# Side-chain swaps in a minibinder against a DUF5615 protein

The target is a bacterial DUF5615 domain-containing protein.

Target sequence: MRFIIDAQLPPALARFLASLGEEAIHVLDAGLLEADDGEIWSFALDNGWVIITKDDDFQFRASVSKLYPRIVWVRVGNCSKQKLLEIFKKHWDAIKQELEAGAFLVEVI

Starting binder sequence: NNEDGYEYEMHMVVIEEDPKKIDAAIERGLAIGLRYERAHGVELLSFEATVVETLDDDGDIMYVIILTLTFFERDDDLNQ

Predicted complex (target, then binder):
């Protein structure tokens, strides 16, 4: 699986996932930093990428679209970058397992 | 009555550490499923929630809430 990480999340998250052996890129490094949600969506669809985002817009789009990428919806409140990485470190195996099992949406709270 | 169609499952998962928030997560998943039903003109036949209590990497309790939605889609529902 390949992951694209939205601008609201830190680029360090992509580097963390890459350190675990995952293929992950932040929109900054993909040249999509100024892209709107529709452009990020189209990129993920066209290339078969999972979207990791804090925005509820992507899960709403998935619920009303004929074609949709898989989505990890990060619902952790305001927290430091370090706390966010700790949450992903603790939960990444579960997130990945559920995506591989066919979940189209994984919420992390 | 046209029974020509097919059932399919969709899965949503919530990873939650606070047991007091499990019911809200299930209700939110149902709301997403009902929105999907309306937007695609399909029928939500069932909604099941399985709550798995397990341990995270730090040995703390976490909950994996697996939401399974079964939809029925008719072959010619575009005209209904």
């Amino acid at each position: 699986m390949r992951f694209i990480i939205d601008a609201q999340l830190p680029p360090a998250l992509a580097r963390f996932l890459a350190s675990l052996g995952e293929e992950a890129i932040h929109v900054l490094d993909a040249g999509l930093l100024e892209a709107d949600d529709g452009e990020i969506w189209s990129f993920a669809l066209d290339n078969g990428w999972v979207i990791i985002t804090k925005d509820d817009d992507f899960q709403f789009r998935a619920s009303v679209s004929k074609l949709y990428p898989r989505i990890v919806w990060v619902r952790v409140g305001n927290c430091s970058k370090q706390k966010l990485l700790e949450i992903f470190k603790k939960h990444w195996d579960a997130i990945k397992q559920e995506l591989e099992a066919g979940a189209f949406l994984v919420e992390v709270i | 009555n046209n029974e020509d169609g097919y059932e399919y499952e969709m899965h949503m998962v919530v990873i939650e550490e606070d047991p007091k928030k499990i019911d809200a997560a299930i209700e939110r998943g149902l709301a997403i499923g009902l929105r999907y039903e309306r937007a695609h003109g399909v029928e939500l036949l069932s909604f099941e929630a399985t709550v798995v209590e397990t341990l995270d990497d730090d040995g703390d309790i976490m909950y994996v809430i697996i939401l399974t939605l079964t939809f029925f889609e008719r072959d010619d529902d575009l005209n209904q």

All structures here are computer models of the binder with its target, and the binding outcomes are predictions drawn from them, not measurements.

## The paired strands and their flanks

The first candidate changes the binder's valine 13 to alanine, and computed binding goes up sharply. This residue lies in the binder's first strand, where its backbone hydrogen-bonds to target Leu105 and Glu107. Alanine keeps those bonds and still rests against target Glu98, but no longer reaches Ala103. Elsewhere, binder Arg28 settles against target Glu107 and binder Ile66 against target Glu98, while binder Ile15 leaves target Ile95. The smaller side chain may let the two proteins seat more comfortably. This candidate becomes the running best.

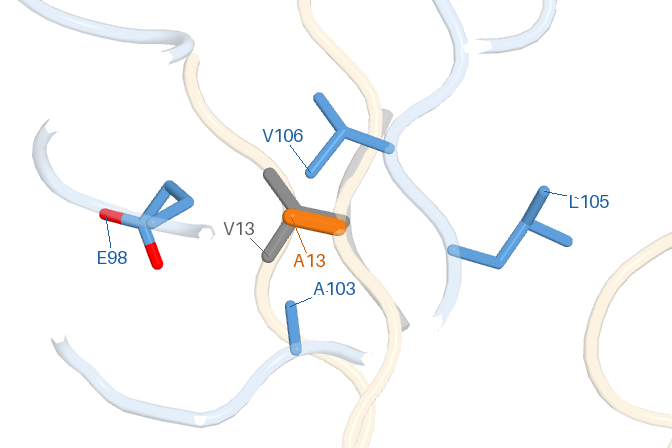
Valine 13 to alanine, with the old side chain in gray, the new one in orange, and target Glu98, Ala103, Leu105 and Val106 in blue. Only one of the repeated predictions is pictured each time, with dashes for its possible hydrogen bonds; the description keeps to bonds found in a majority of the models.

Swapping glutamate 16 to histidine and aspartate 58 to arginine leaves predicted affinity about level with the running best. Histidine lies against target Ile109 just as glutamate does. In a binder loop, Arg58 still touches target Lys90 but cannot form aspartate's salt bridge with it. Binder Glu17 pairs with that lysine instead, which may offset the loss. Neither swap is kept.

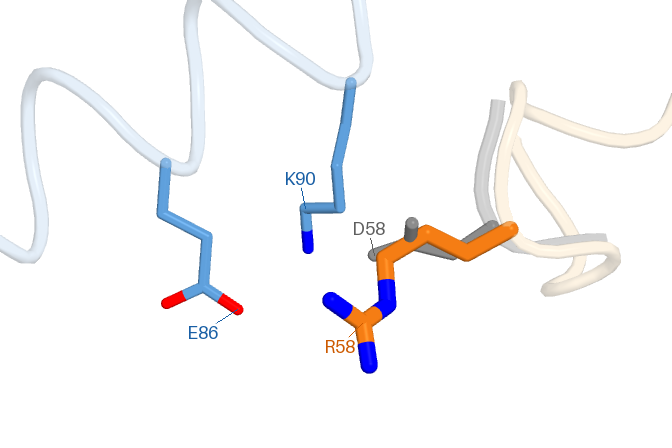
Aspartate 58 to arginine, beside target Glu86 and Lys90.

A candidate combining methionine 10 to leucine, isoleucine 15 to tyrosine and histidine 40 to glutamine is predicted to impair binding severely. In the running best, Met10 touches target Phe104, His40 meets target Ser63 and Ser65, and Ile15 fits among target His91, Ala94 and Val106. The altered binder cannot be placed reliably, so its contacts are unknown. Tyrosine may be too bulky for the space isoleucine fills, but any of the swaps could contribute.

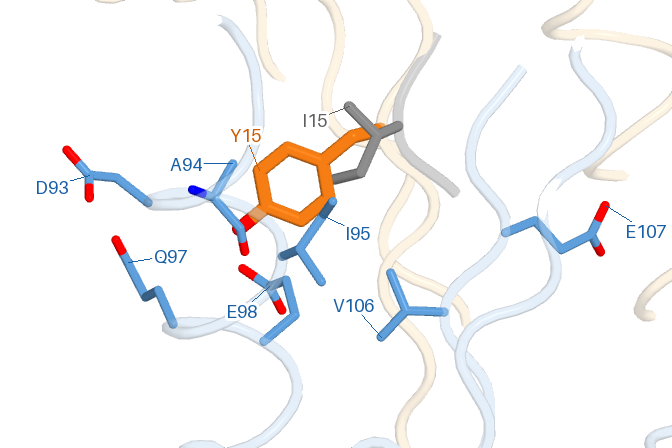
Isoleucine 15 to tyrosine, overlaid on the running best's pose, near target Ala94, Ile95, Glu98 and Val106.

Computed binding hardly moves with histidine 11 to alanine, histidine 40 to asparagine and aspartate 60 to tyrosine. Binder position 11 bonds to target Phe104 through its backbone, which alanine can do equally well. Asn40 trades histidine's contacts with target Ser63 and Ser65 for one with Lys66. Asp60 only grazes target Lys90, so little is lost when tyrosine finds no lasting partner. The running best stands.

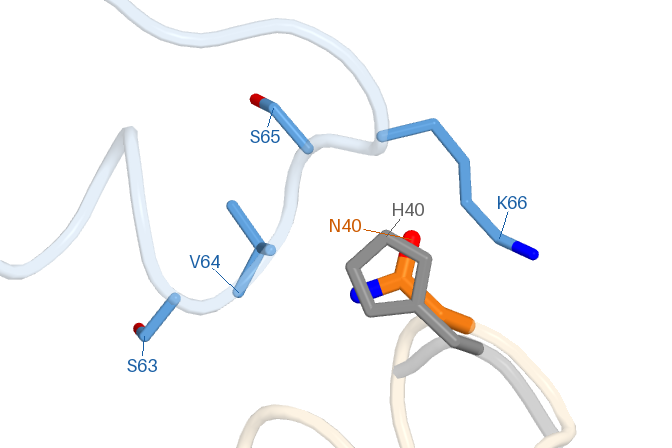
Histidine 40 to asparagine, alongside target Ser63, Val64, Ser65 and Lys66.

With alanine 13 to glycine, arginine 28 to lysine and aspartate 57 to asparagine, predicted affinity is lower. Glycine preserves the backbone bonds between the strands but has no methyl group to lay against target Glu98. On the binder's helix, Lys28 loses arginine's salt bridge to target Glu107 and only brushes Trp73 and Arg75. Asn57 adds hydrogen bonds to the target backbone at Lys89 and Lys90. The losses seem to outweigh that gain, though this candidate cannot separate them.

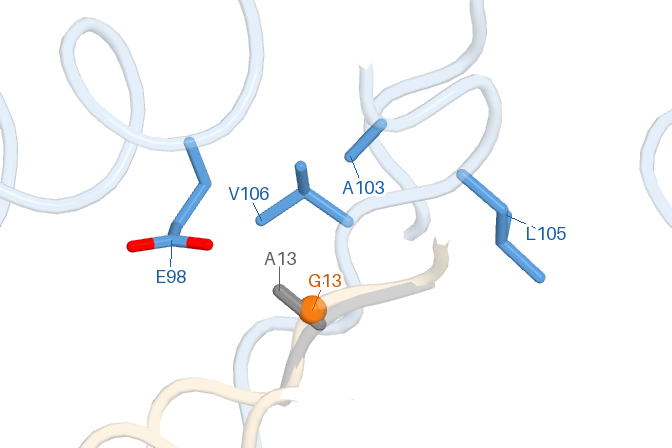
Alanine 13 to glycine, with target Glu98, Ala103, Leu105 and Val106.

Changing methionine 12 to leucine, histidine 40 to aspartate and aspartate 57 to tryptophan sends computed binding far down. Leucine retains methionine's contacts with target Phe104 and Leu105, and tryptophan lies along target Lys89 and Lys90. Asp40, however, loses hold of the target, and binder Arg35 gives up its hydrogen bond to target Ser63. A loosened helix end is one plausible cause, but no swap is isolated here.

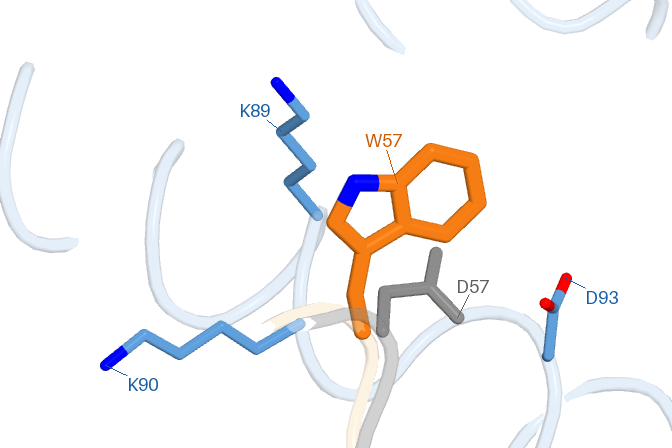
Aspartate 57 to tryptophan, near target Lys89, Lys90 and Asp93.

## The face of the binder's helix

Tyrosine 36 to arginine, on its own, makes no appreciable difference to predicted affinity. Both side chains lean on target Ser63, and arginine also hydrogen-bonds to the backbone of target Ala62, Ser63 and Ser65. Meanwhile, binder His40 shifts its own bond from target Ser63 to Val64. The added bonds may do little more than replace bonds to water, and the swap is not adopted.

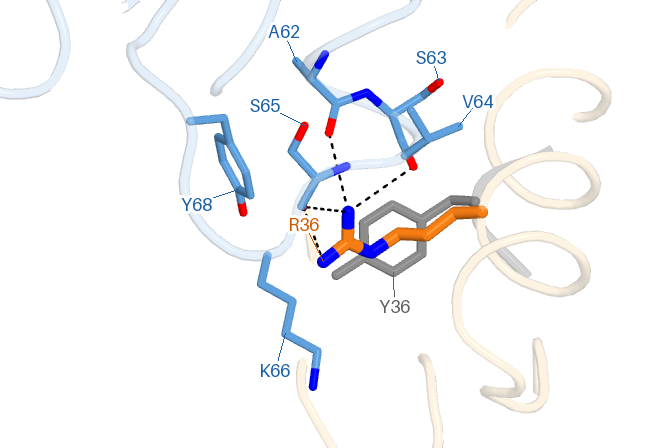
Tyrosine 36 to arginine, facing target Ala62, Ser63, Val64 and Ser65.

Together, arginine 28 to valine and alanine 39 to leucine are predicted to diminish binding greatly. Short, uncharged valine cannot form the salt bridge to target Glu107 and no longer reaches Trp73. Leu39 keeps alanine's contact with target Val64 and extends to Phe60. Removing the arginine is the more visible loss, although crowding by the leucine cannot be excluded.

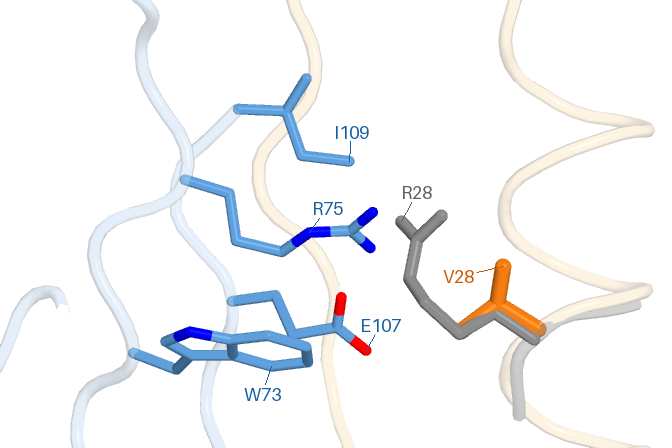
Arginine 28 to valine, with target Trp73, Arg75, Glu107 and Ile109.

Predicted affinity is much lower when the only swap is isoleucine 32 to serine. Isoleucine makes glancing contact with target Gln59, Ser63, Leu105 and Glu107, whereas serine stays near only Gln59 and Ser63. Binder Arg28 also sits less snugly against target Glu107. These small changes do not readily explain so large a drop. Isoleucine may shield a partly nonpolar gap that a small polar residue leaves open.

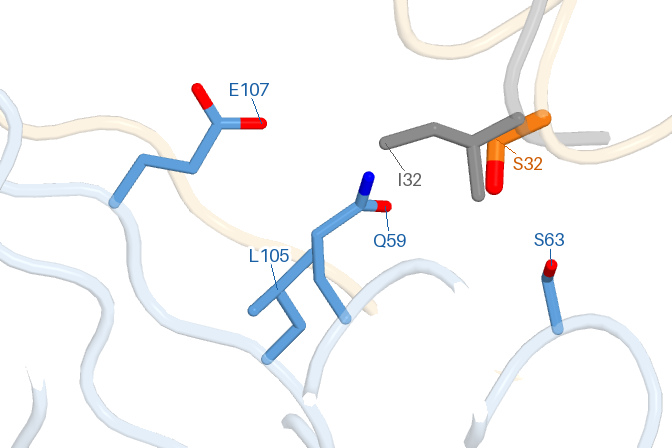
Isoleucine 32 to serine, among target Gln59, Ser63, Leu105 and Glu107.

The next candidate carries arginine 28 to lysine alone, and computed binding goes down. Lysine still touches target Trp73 and remains near the like charge of Arg75, but the salt bridge to Glu107 disappears. Positive charge is apparently not enough, and arginine's longer reach and broad guanidinium group probably matter. This swap could also account for the decline of the earlier glycine candidate.

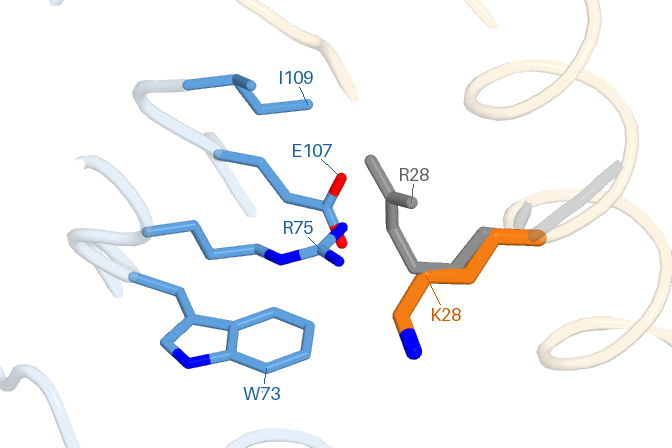
Arginine 28 to lysine, beside target Trp73, Arg75, Glu107 and Ile109.

Pairing isoleucine 32 to phenylalanine with histidine 40 to leucine is predicted to improve binding. Where isoleucine only skims the surface, the aromatic ring presses against target Ala62, Ser63 and Phe104. Leucine gives up histidine's hydrogen bond to target Ser63 and lies along Val64, Ser65 and Lys66. Binder Arg28 loses some packing but holds its salt bridge. Fuller nonpolar coverage is a likely explanation, consistent with the serine result, though neither swap can take sole credit. Both enter the running best.

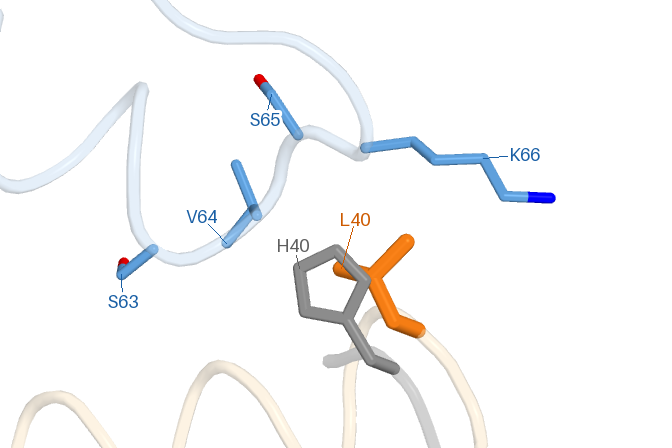
Histidine 40 to leucine, next to target Ser63, Val64, Ser65 and Lys66.

## Polar contacts with the target's helices

Computed binding goes up with histidine 11 to asparagine, tyrosine 36 to arginine and isoleucine 66 to arginine. Asn11 keeps the backbone bond to target Phe104 while losing touch with Ala103, and Arg36 hydrogen-bonds to the backbone of target Ala62 and Ser65. In the binder's third strand, Arg66 turns a faint contact with target Glu98 into a salt bridge. Long, charged side chains suit these polar partners, but Arg36 was neutral in an earlier setting, so the gain may depend on the combination. All three swaps are carried forward.

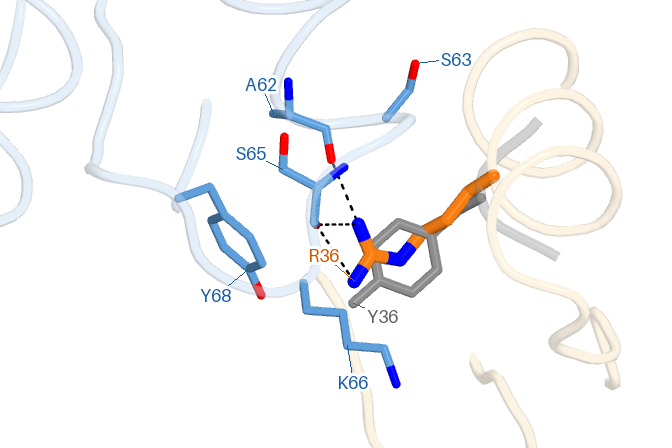
Tyrosine 36 to arginine, with target Ala62, Ser63, Ser65, Lys66 and Tyr68.

Reversing a loop charge, aspartate 57 to lysine, leaves predicted affinity essentially unchanged. Aspartate sits near the like charge of target Asp93, and lysine forms a salt bridge there. However, the residue's contacts with target Lys90 vanish, and binder Asp56 leaves target His91. The exchange appears even, so Asp57 stays.

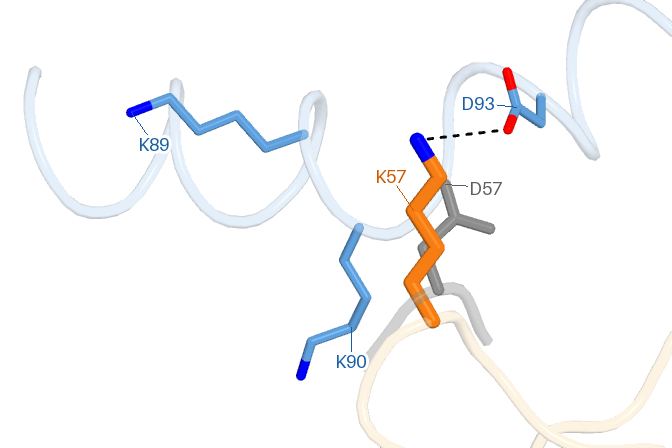
Aspartate 57 to lysine, near target Lys89, Lys90 and Asp93.

A candidate with methionine 62 to arginine and arginine 66 to valine roughly matches the running best in computed binding. Arg62 keeps methionine's contact with target His91, adds hydrogen bonds to His91 and the Lys90 backbone, and pairs with Asp93. Val66 forfeits the salt bridge to target Glu98. Either the effects cancel or neither bridge matters much, and the swaps are set aside.

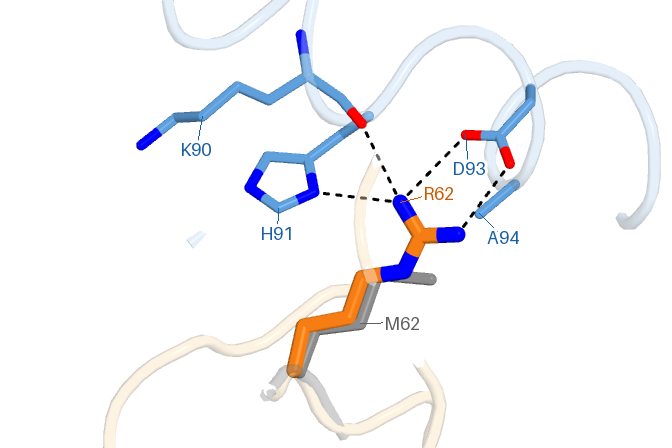
Methionine 62 to arginine, facing target Lys90, His91, Asp93 and Ala94.

## Around the target's C-terminal strand

Methionine 12 to glutamine is predicted to leave binding much as it is. Glutamine lies against target Phe104 and Leu105, as methionine does. Its similar length and flexibility seem sufficient despite its polar tip. The running best retains methionine.

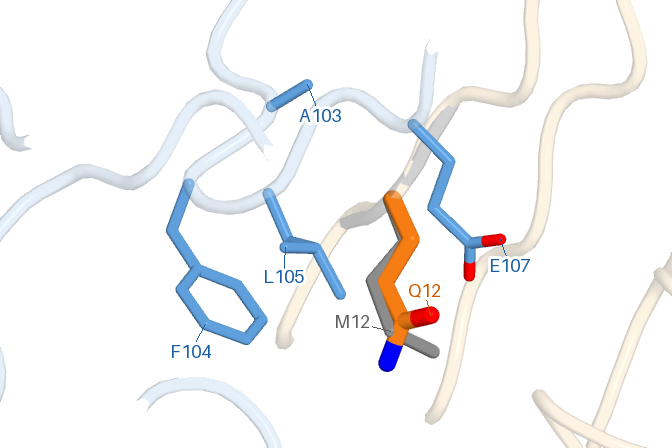
Methionine 12 to glutamine, beside target Ala103, Phe104, Leu105 and Glu107.

For arginine 28 to histidine with glutamate 73 to tyrosine, predicted affinity is lower. Histidine touches target Trp73 but makes no salt bridge to Glu107. In the binder's third strand, Tyr73 loses glutamate's salt bridge to target Lys66 and finds no stable replacement. Either loss may count, although the decline fits the other replacements of binder Arg28.

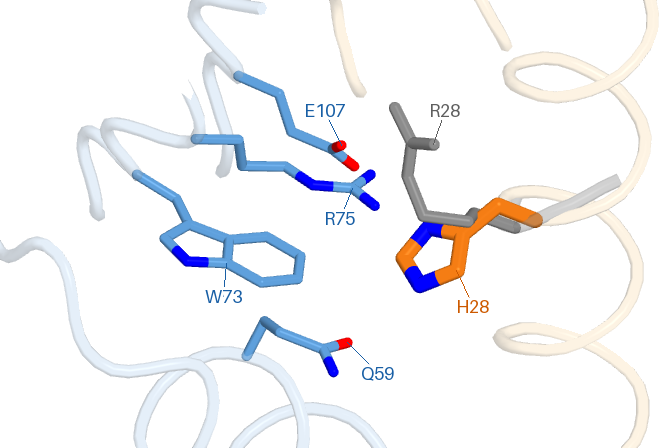
Arginine 28 to histidine, among target Gln59, Trp73, Arg75 and Glu107.

Computed binding holds steady with methionine 12 to glutamine, glutamate 17 to proline and arginine 66 to leucine. Gln12 again preserves methionine's contacts. Pro17, in the loop after the binder's first strand, keeps touching target Ile109 but loses glutamate's bonds to Lys90 and His91. Leu66 scarcely reaches target Glu98. The lost salt bridges seem dispensable, which cautions against crediting Arg66 alone for the earlier gain. These swaps are not kept.

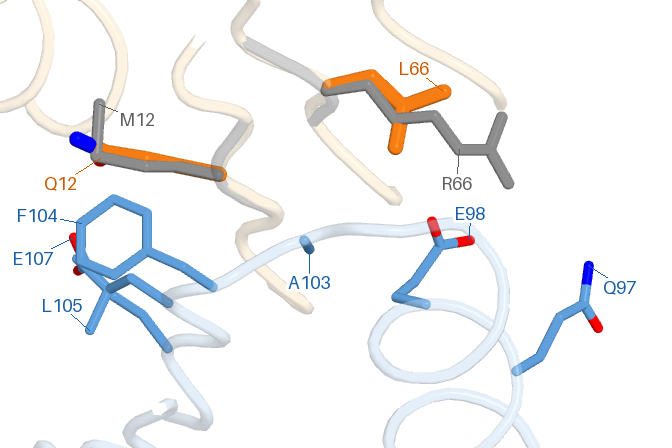
Methionine 12 to glutamine and arginine 66 to leucine, with target Gln97, Glu98, Phe104 and Leu105.

Combining methionine 12 to glutamine with glutamate 17 to threonine has little effect on predicted affinity. Glutamine still meets target Phe104 and Leu105, while threonine lets go of target Lys90 and Ile109 and only brushes His91. Glutamate's polar bonds here may be worth little in competition with water. The running best is unchanged.

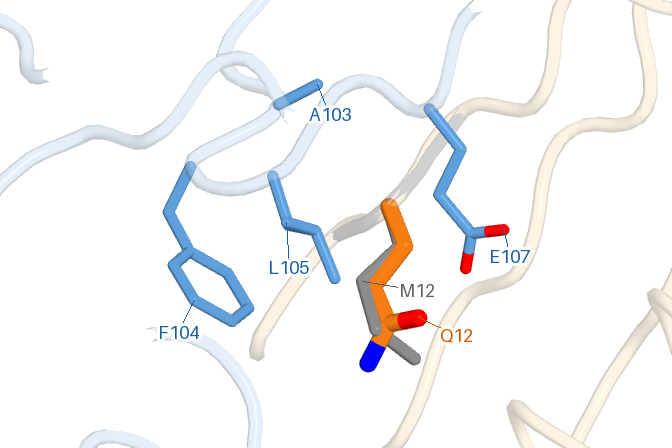
Methionine 12 to glutamine, near target Ala103, Phe104, Leu105 and Glu107.

Asparagine 11 to histidine, methionine 12 to glutamine and glycine 41 to lysine together give about the same computed binding. The backbone bond from binder position 11 to target Phe104 persists, as does the packing of position 12 against target Phe104 and Leu105. Binder loop position 41 has no consistent contact as either glycine or lysine. With the interface largely preserved, the result is unsurprising, and none of the swaps is retained.

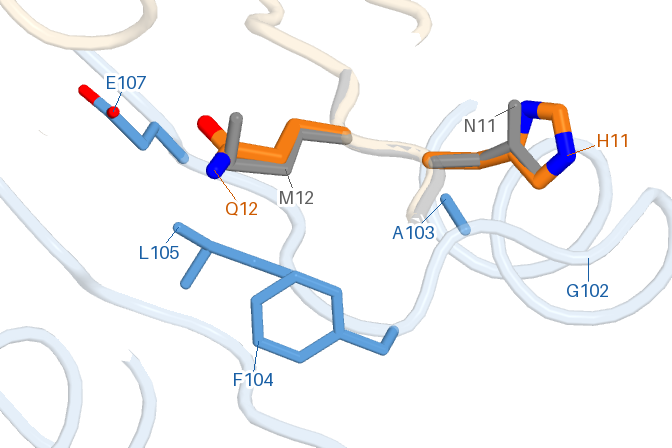
Methionine 12 to glutamine and asparagine 11 to histidine, alongside target Gly102, Ala103, Phe104 and Leu105.

## The interface as a whole

The best design overall carries valine 13 to alanine, isoleucine 32 to phenylalanine, histidine 40 to leucine, histidine 11 to asparagine, tyrosine 36 to arginine and isoleucine 66 to arginine. Its predicted affinity is far higher than that of the starting binder, and its interface is modeled with confidence.

Final binder sequence: NNEDGYEYEMNMAVIEEDPKKIDAAIERGLAFGLRRERALGVELLSFEATVVETLDDDGDIMYVIRLTLTFFERDDDLNQ

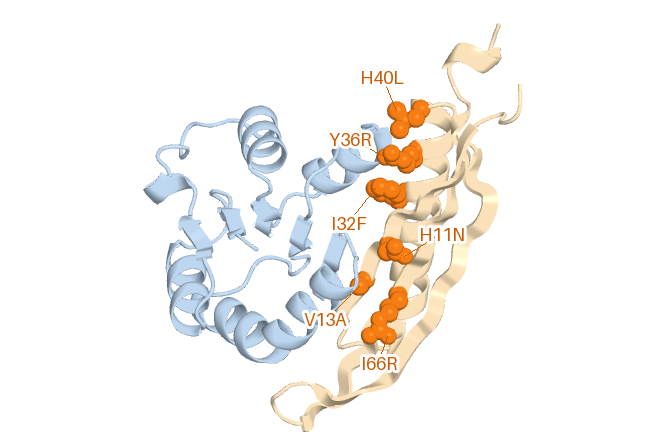
The final complex, with the target in pale blue, the binder in pale orange and the side chains that differ from the start as orange spheres.

The predictions favor a binder strand that pairs, backbone to backbone, with the target from Phe104 to Ile109. On that strand, position 13 does much better with small alanine than with branched valine, while glycine shows no benefit in the one combination tried. Isoleucine at 15 fits between the target's helix and strand, and a bulky ring there is suspect. Positions 11 and 12 are more forgiving.

On the binder's helix, the predictions favor arginine at 28 for its salt bridge to target Glu107, since every candidate that replaces it fares worse. They also favor a large nonpolar residue at 32, with phenylalanine there and leucine at 40 supported as a pair. Binder Arg35 and Arg36 supply hydrogen bonds around target Ser63, though neither has a demonstrated benefit by itself.

The swaps to avoid are those that remove binder Arg28 or put a small polar residue at 32, and possibly aspartate at 40. Salt bridges from binder positions 17, 57, 58, 62 and 66 can come and go with little change in computed binding, so they deserve less attention than the fit of the strand and helix.